# A helical minibinder against a DUF86 protein

The starting design is a 68-residue minibinder that lays its first helix across helices near both ends of its target's sequence. That target is a DUF86 domain-containing protein from Methanosarcinales. All structures and binding effects described here are predicted by computation, and none is measured.

Target sequence: MTQKDRYLSKFERFIREEEFILTHRIEDEVTERALLYALEVAIEISMDIIAMKIRDMGLKVEDDATNIERITREGILSTSEADFLRQMNGVRNFIVHRYNHLDMDIINEALSRIDELKGIIVKIAEY

Starting binder: MTKKELKKLLNRLQDSLRMYSLMAKFLKSDDDDDGDEEAKKKALKEPEEQQKILTKQIKIVKEEIAAA

Predicted starting complex, target first:
């Protein structure tokens, strides 16, 4: 599988999760579980795309926080975009590790900003 | 829709168009020398169709913004 095939695969999955997020609302336990999963996957794809770009540039892939810092230092993202990515990655980690005590205001805020996440991953891939 | 809502929609549509354009670009520049042109042509159908749809939608939304 080529590196470009990996980008295609990530974009195809992101499109499905974003469409689900944009067309549904948390109304019950079923939609809550589905939207939490869609959000988690969308954010994971974003971190994967960052790591893939770092590898494409011949740099060592590290943890998510280091990767975000590097892609920002390379001039691909602004500091405000990097802060947003850190915020979203924090939401994903919260979902994965603290699912029993989720703050739904934080979750709903992240869901409402999924289109901003799309803009960032396109910007990264275009570089 | 308000002007603010229309501008947010426009930005979303434009980012979607950029994404499908990039997908089409990757498919056309794939270095796989197996030469499976039918698979490539099939894979390009959706991105290219979406580019056409999104271009039309963007034009409509821009006109709505101008009229608001």
């Amino acid at each position: 599988m080529t590196q470009k095939d990996r980008y295609l695969s990530k974009f195809e999955r992101f499109i499905r999760e974003e469409e689900f997020i944009l067309t549904h609302r948390i109304e019950d336990e079923v939609t809550e579980r589905a939207l939490l999963y869609a959000l988690e996957v969308a954010i994971e794809i974003s971190m994967d795309i960052i790591a893939m770009k770092i590898r494409d540039m011949g740099l060592k892939v590290e943890d998510d926080a280091t990767n975000i810092e590097r892609i920002t230092r390379e001039g691909i993202l602004s500091t405000s975009e990097a802060d947003f990515l850190r915020q979203m990655n924090g939401v994903r980690n919260f979902i994965v590790h603290r699912y029993n005590h989720l703050d739904m205001d934080i979750i709903n805020e992240a869901l409402s900003r999924i289109d901003e996440l799309k803009g960032i991953i396109v910007k990264i891939a275009e570089y | 829709m308000t002007k603010k809502e229309l501008k947010k929609l426009l930005n979303r549509l434009q980012d979607s168009l950029r994404m499908y354009s990039l997908m089409a670009k990757f498919l056309k520049s794939d270095d796989d020398d197996d030469g499976d042109e039918e698979a490539k042509k099939k894979a390009l159908k959706e991105p290219e169709e979406q580019q056409k749809i999104l271009t039309k939608q963007i034009k409509i939304v821009k006109e709505e913004i101008a009229a608001a």

At the centre, binder Met19, Tyr20, Leu22, Met23, Phe26 and Leu27 cover a hydrophobic patch that includes target Leu8, Phe11, Ile15 and Val122. Along the edges, binder Arg18 forms a salt bridge with target Glu126, while binder Ser16 and Ser29 hydrogen-bond to target Lys118 and Lys4, respectively. Each mutant is built from and compared with the best design so far, called the reference.

## The edges of the binding helix

K8A+D15S+S29N ranks far worse than the starting design. Binder Lys8 only grazes target Ser112 and Asp115, and alanine has no lasting contact. Binder Asp15 rests against target Gly119, which the smaller serine merely brushes. Binder Asn29 still hydrogen-bonds to target Lys4, through the backbone. Thinner contact along the edge may contribute, but these modest differences do not clearly explain so large a drop.

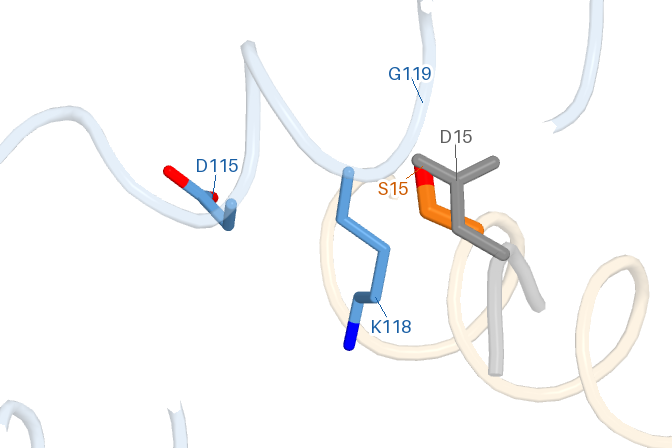
D15S is shown with the old side chain in gray, the new one in orange, and target Asp115, Lys118 and Gly119 in blue. Dashes in these pictures mark polar contacts in a single prediction; the discussion ignores those that don't recur across predictions.

With Y20W+L27N+S29N, the modelled interface deteriorates sharply. In the reference, binder Tyr20 lies against target Ile15 and binder Leu27 against target Leu8. The mutant cannot be placed reliably on the target, so its contacts are unknown. Tryptophan may be too bulky, and asparagine tends to weaken helices, but no single change can be blamed.

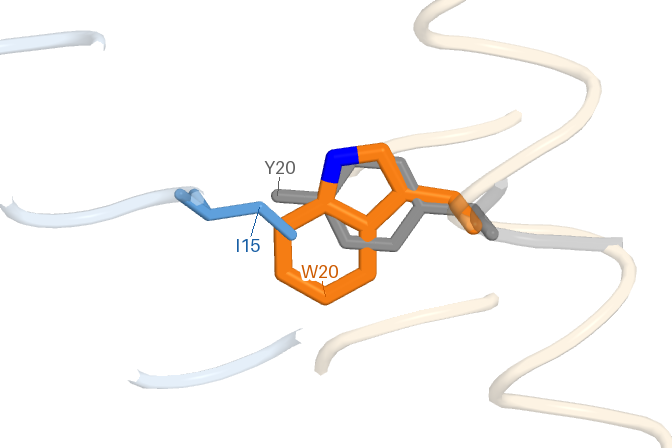
Y20W is shown beside target Ile15.

R18W+D30R is predicted to diminish binding greatly. Binder Arg18 normally leans on target Val122 while pairing with Glu126, and tryptophan cannot supply that charge. Binder Asp30 sits near the like-charged target Asp5, so arginine there looks reasonable on paper. With no dependable bound arrangement, the lost salt bridge is only a plausible cause.

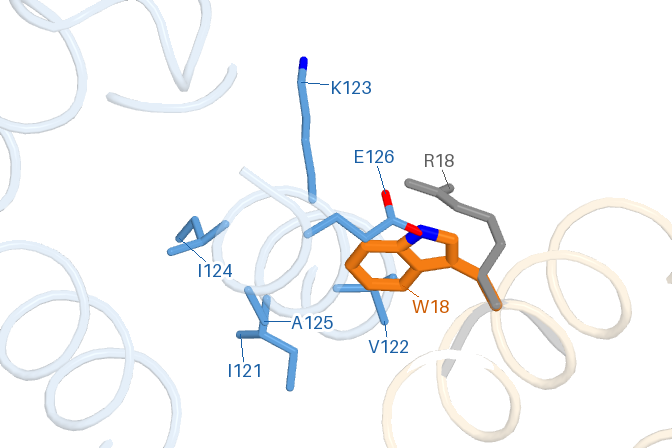
R18W, laid onto the reference pose, appears near target Val122, Ala125 and Glu126.

Computed binding goes down with S29K+D30E. Binder Lys29 gives up the serine's hydrogen bond to target Lys4 and finds no steady partner, perhaps because both lysines are positive. Binder Glu30 remains close to target Asp5, so lengthening the acidic side chain leaves the likely repulsion in place.

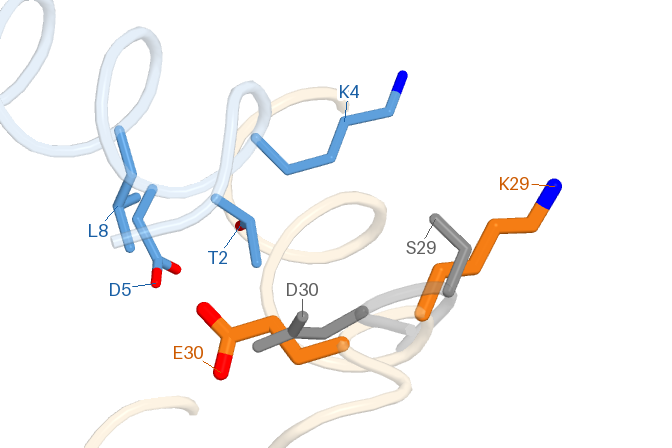
S29K and D30E are drawn with target Thr2, Lys4, Asp5 and Leu8.

D15R+D30N is predicted to boost binding and becomes the reference. Where binder Asp15 rests only on target Gly119, arginine also reaches target Asp115 and Glu116, forming a salt bridge with Asp115. In the binder's loop, Asn30 turns the like-charge encounter with target Asp5 into a hydrogen bond. Both changes remove negative charge from an acidic neighbourhood, which probably helps, although their shares cannot be separated.

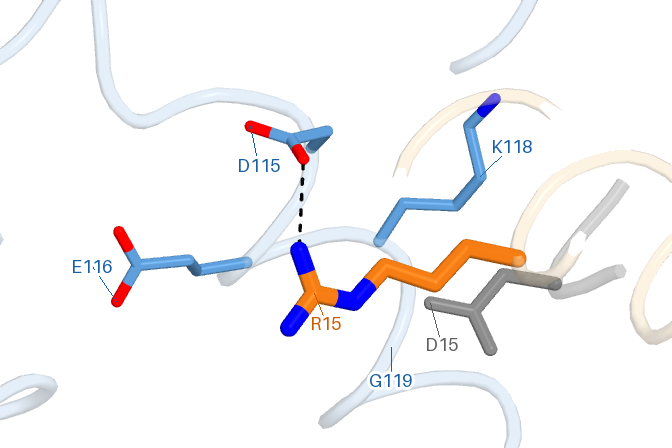
D15R is shown among target Asp115, Glu116, Lys118 and Gly119.

## The hydrophobic centre and its flanks

R12H+M19L+F26L ranks far worse than this new reference. Binder His12 keeps the arginine's contact with target Asp115 and adds a hydrogen bond. However, binder Leu19 misses target Ile121, which methionine reaches, and binder Leu26 loses the phenylalanine's contact with target Tyr7. Nearby, binder Leu22 trades target Ala125 for Val122, and binder Asn30 loses its bond to target Asp5, suggesting that the disturbance spreads.

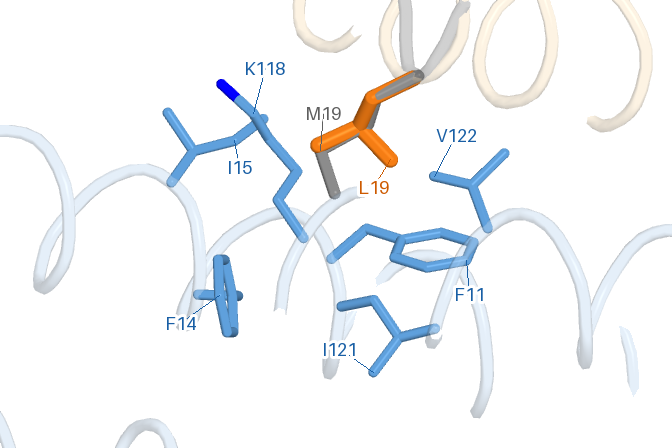
M19L is shown with target Phe11, Ile15, Lys118, Ile121 and Val122.

With just M19L+F26L, the modelled interface deteriorates, though less severely. The leucines again fall short of target Ile121 and Tyr7, and binder Leu22 leaves target Ala125, while binder Ser29 gains a backbone hydrogen bond to target Lys4. Looser central packing is a likely cause. Comparison with the previous mutant suggests that R12H is costly in this setting, despite its extra hydrogen bond.

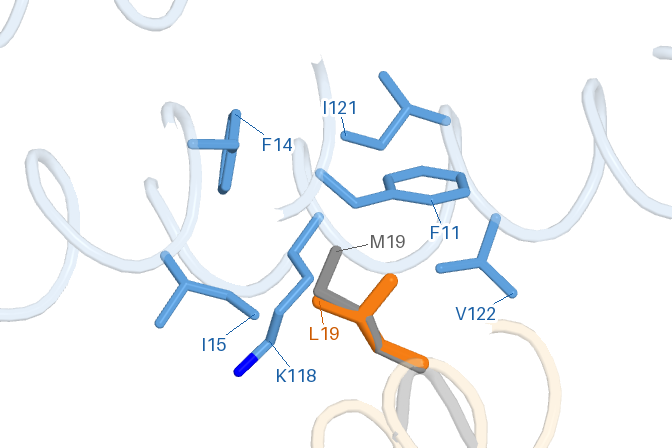
M19L appears amid target Phe11, Phe14, Ile15 and Ile121.

F26L+D32N+Q51M is predicted to diminish binding. Binder positions 32 and 51 make no consistent contact with the target before or after the changes. The visible difference is at binder Leu26, which keeps target Lys4 and Leu8 but loses Tyr7. That loss may matter here, though the other changes could act through the binder's own fold.

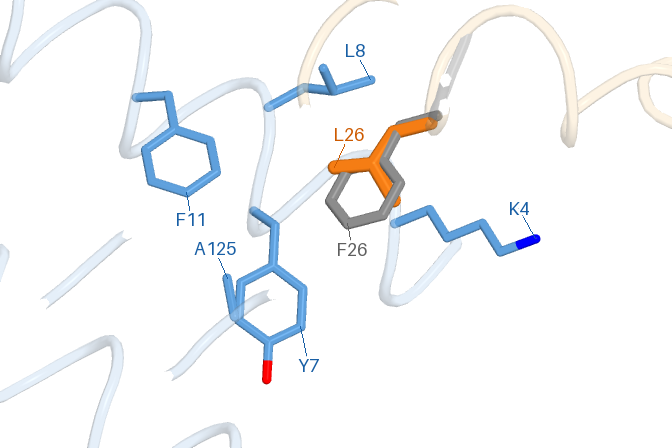
F26L is drawn beside target Lys4, Tyr7 and Leu8.

For R18F+F26Y, computed binding goes down steeply, and no trustworthy complex emerges. Phenylalanine cannot reproduce the salt bridge between binder Arg18 and target Glu126. Tyrosine adds a hydroxyl to the binder ring that sits among target Lys4, Tyr7 and Leu8, where a polar group might lack a partner. Either change could be responsible.

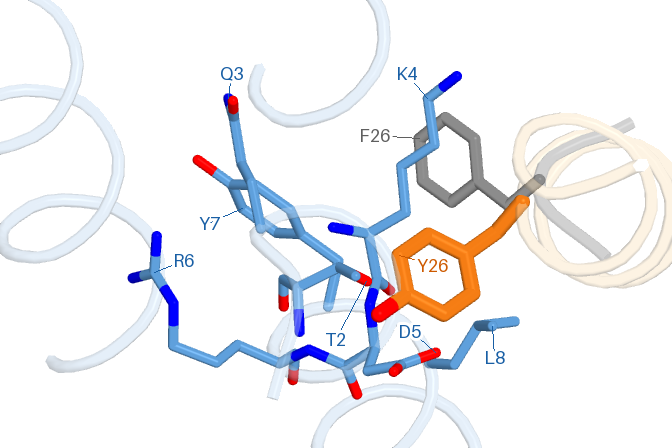
F26Y, superimposed on the reference pose, is shown near target Lys4, Tyr7 and Leu8.

R15H+L22E ranks far worse, and its placement is too uncertain to read contacts from. Histidine is shorter than arginine and mostly neutral, so it would struggle to maintain binder Arg15's salt bridge with target Asp115. Binder Leu22 normally touches target Phe11, Ala125 and Glu126. Glutamate would bring a charge against that largely nonpolar surface, right beside another acid.

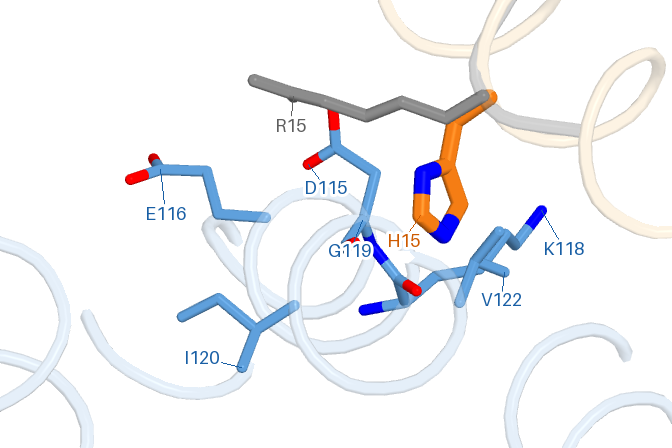
R15H, laid onto the reference pose, is drawn with target Asp115, Glu116 and Gly119.

With R12H+M19L+P47Y, the modelled interface improves, and all three changes pass into the reference. Binder His12 stays against target Asp115 and hydrogen-bonds to both it and Lys118. Binder Leu19 retains the methionine's partners except target Ile121. On the binder's second helix, Tyr47 hydrogen-bonds to target Glu12, whereas proline has no steady contact, and binder Met23 now touches that glutamate too.

R12H+M19L thus fares badly alongside F26L and well alongside P47Y. The accompanying change evidently matters, but Tyr47 is not tested alone.

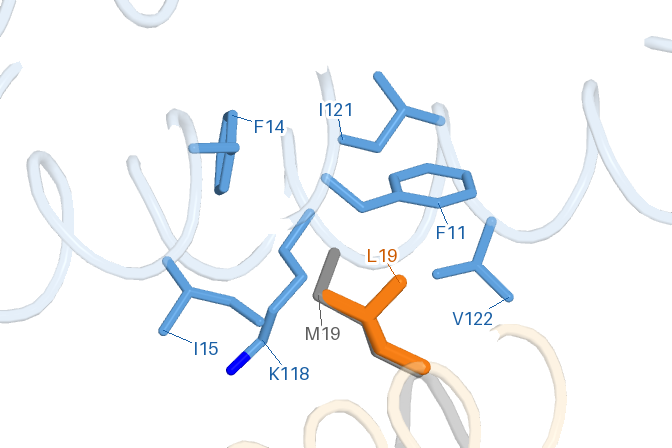
M19L is pictured with target Phe11, Ile15, Lys118, Ile121 and Val122.

Y20F+F26H is predicted to diminish binding severely, leaving no reliable model of the complex. Binder Tyr20, which lies on target Ile15, loses its hydroxyl. Binder Phe26, now touching target Phe11 as well as Lys4, Tyr7 and Leu8, becomes a smaller, more polar ring. Histidine may suit that greasy site poorly, though a role for the missing hydroxyl cannot be excluded.

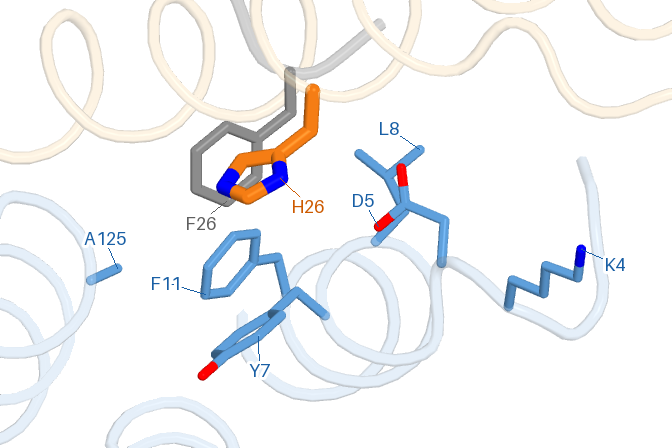
F26H is shown among target Lys4, Tyr7, Leu8 and Phe11.

Computed binding goes far down for R18L+M23K+F26L, and the binder's position is unresolved. The changes remove binder Arg18's charge opposite target Glu126 and the Phe26 ring beside target Tyr7. They also put lysine where binder Met23 nestles among target Leu8, Phe11, Glu12 and Ile15. Even with that glutamate nearby, burying a charge there is probably expensive.

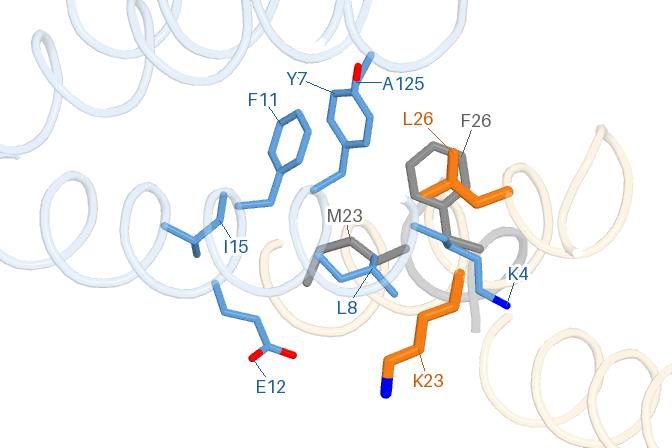
M23K and F26L are drawn with target Tyr7, Leu8, Phe11, Glu12 and Ile15.

## The helix tip, the loop and the adjoining core

F26W+S29Y ranks far worse. Binder Trp26 keeps the phenylalanine's partners and adds target Ala125, while binder Tyr47 gains packing against target Glu12. Binder Ser29 only skims target Lys4 in this reference, and tyrosine has no stable contact. The contacts do not explain the result, a reminder that touching more of the target need not make a better design.

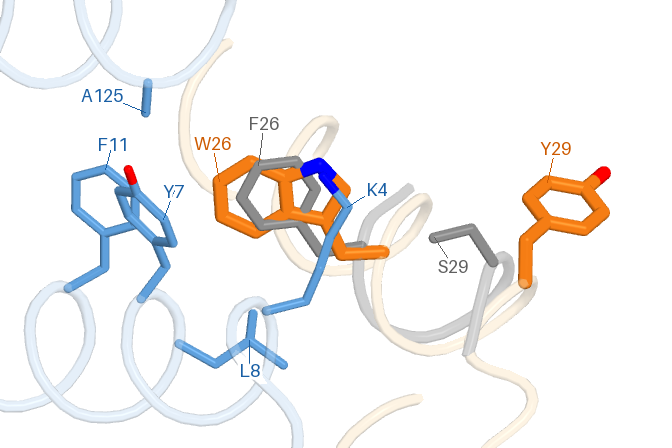
F26W and S29Y appear with target Lys4, Tyr7, Leu8, Phe11 and Ala125.

Computed binding goes up with L27T+S29T, which becomes the reference. Binder Thr27 retains only a trace of the leucine's contact with target Leu8. Binder Thr29, however, replaces the serine's glancing touch with hydrogen bonding to target Lys4, including through the backbone, and binder Asn30 settles against target Thr2 and Lys4. A better-seated helix tip and loop may outweigh the lost packing, though neither threonine can be credited alone.

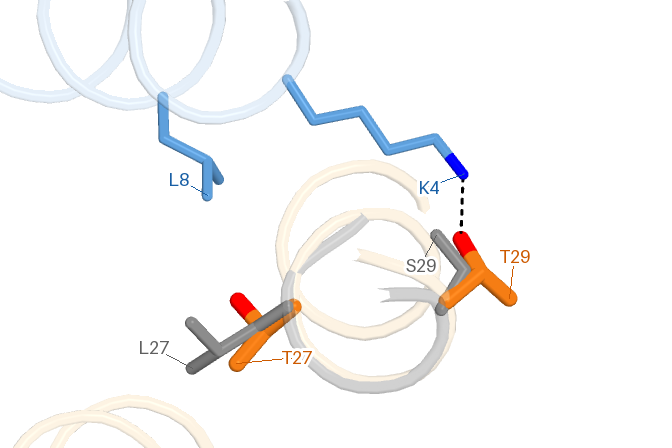
L27T and S29T are shown beside target Lys4 and Leu8.

F26L+D32N leaves computed binding about level, so the reference stands. Binder Leu26 keeps target Lys4 and Leu8 but loses Tyr7, Phe11 and Ala125, and binder Leu22 also loses target Ala125. In this reference, binder Asp32 touches target Thr2 and lies near the like-charged Asp5, whereas asparagine hardly meets either. Relief of that repulsion may offset poorer packing. This would fit the worse result for F26L+D32N+Q51M, where Asp32 has no such encounter to relieve.

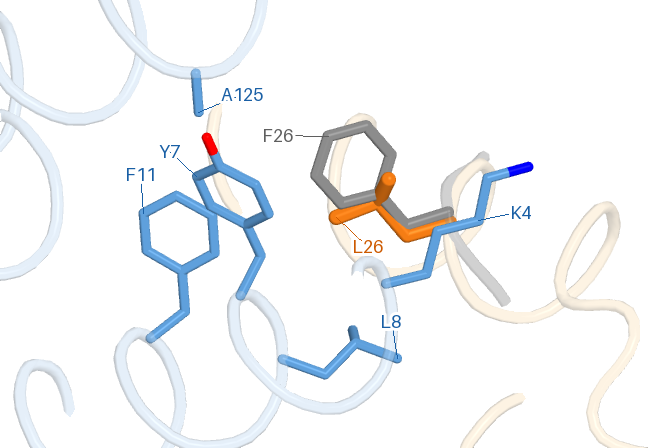
F26L is pictured with target Lys4, Tyr7, Leu8, Phe11 and Ala125.

With L22R+M23F, the modelled interface deteriorates drastically, and no credible bound position is found. Binder Leu22 and Met23 both lie against target Phe11 in the reference. Arginine could in principle pair with target Glu126, but it displaces a leucine that also covers target Val122 and Ala125. Rigid phenylalanine may likewise fit poorly where flexible methionine adapts.

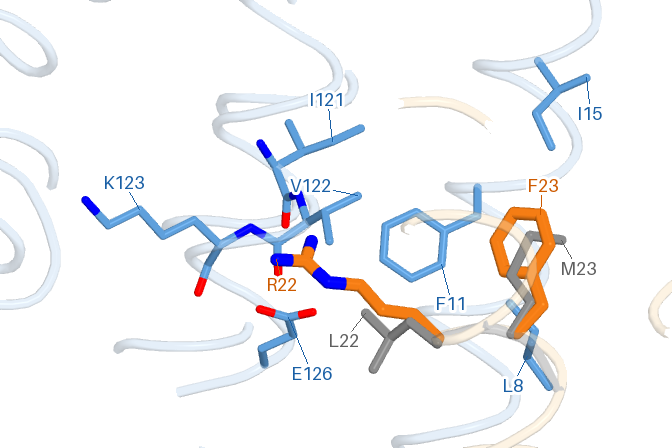
L22R and M23F, laid onto the reference pose, are shown with target Leu8, Phe11, Ile15, Val122 and Glu126.

## The whole interface

The best design overall carries R12H+D15R+M19L+L27T+S29T+D30N+P47Y. It ranks far better than the starting design, and its interface is predicted with confidence.

Final binder: MTKKELKKLLNHLQRSLRLYSLMAKFTKTNDDDDGDEEAKKKALKEYEEQQKILTKQIKIVKEEIAAA

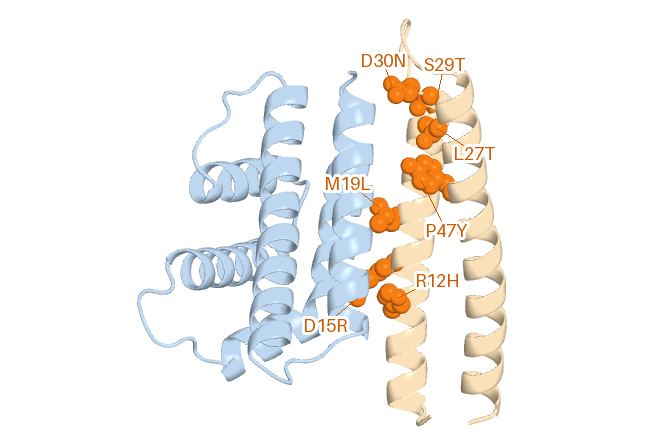
The final complex is shown with the target in pale blue, the binder in pale orange, and side chains that differ from the start as orange spheres.

The predictions favor a hydrophobic stripe of binder Leu19, Tyr20, Leu22, Met23 and Phe26 over target Tyr7, Leu8, Phe11, Ile15, Val122 and Ala125. Binder position 19 accommodates methionine or leucine, and positions 22 and 23 suit medium-sized nonpolar side chains. No mutant replacing binder Phe26 ranks better, although one with leucine draws level.

Around the stripe, the predictions favor complementary polar groups. Binder Arg15 and Arg18 pair with target Asp115 and Glu126, binder His12 and Ser16 hydrogen-bond to target Lys118, and binder Tyr47 reaches target Glu12. At the helix tip, the compact, neutral Thr29 and Asn30 of the binder engage target Thr2, Lys4 and Asp5.

The predictions disfavor designs with acids at binder positions 15 and 30, charges at 22 or 23, nonpolar replacements for Arg18, or long or bulky side chains at 29. Because every mutant combines changes, these preferences are inferences. Together they point to a closely fitted nonpolar centre, with charges and hydrogen bonds matched to the target around its rim.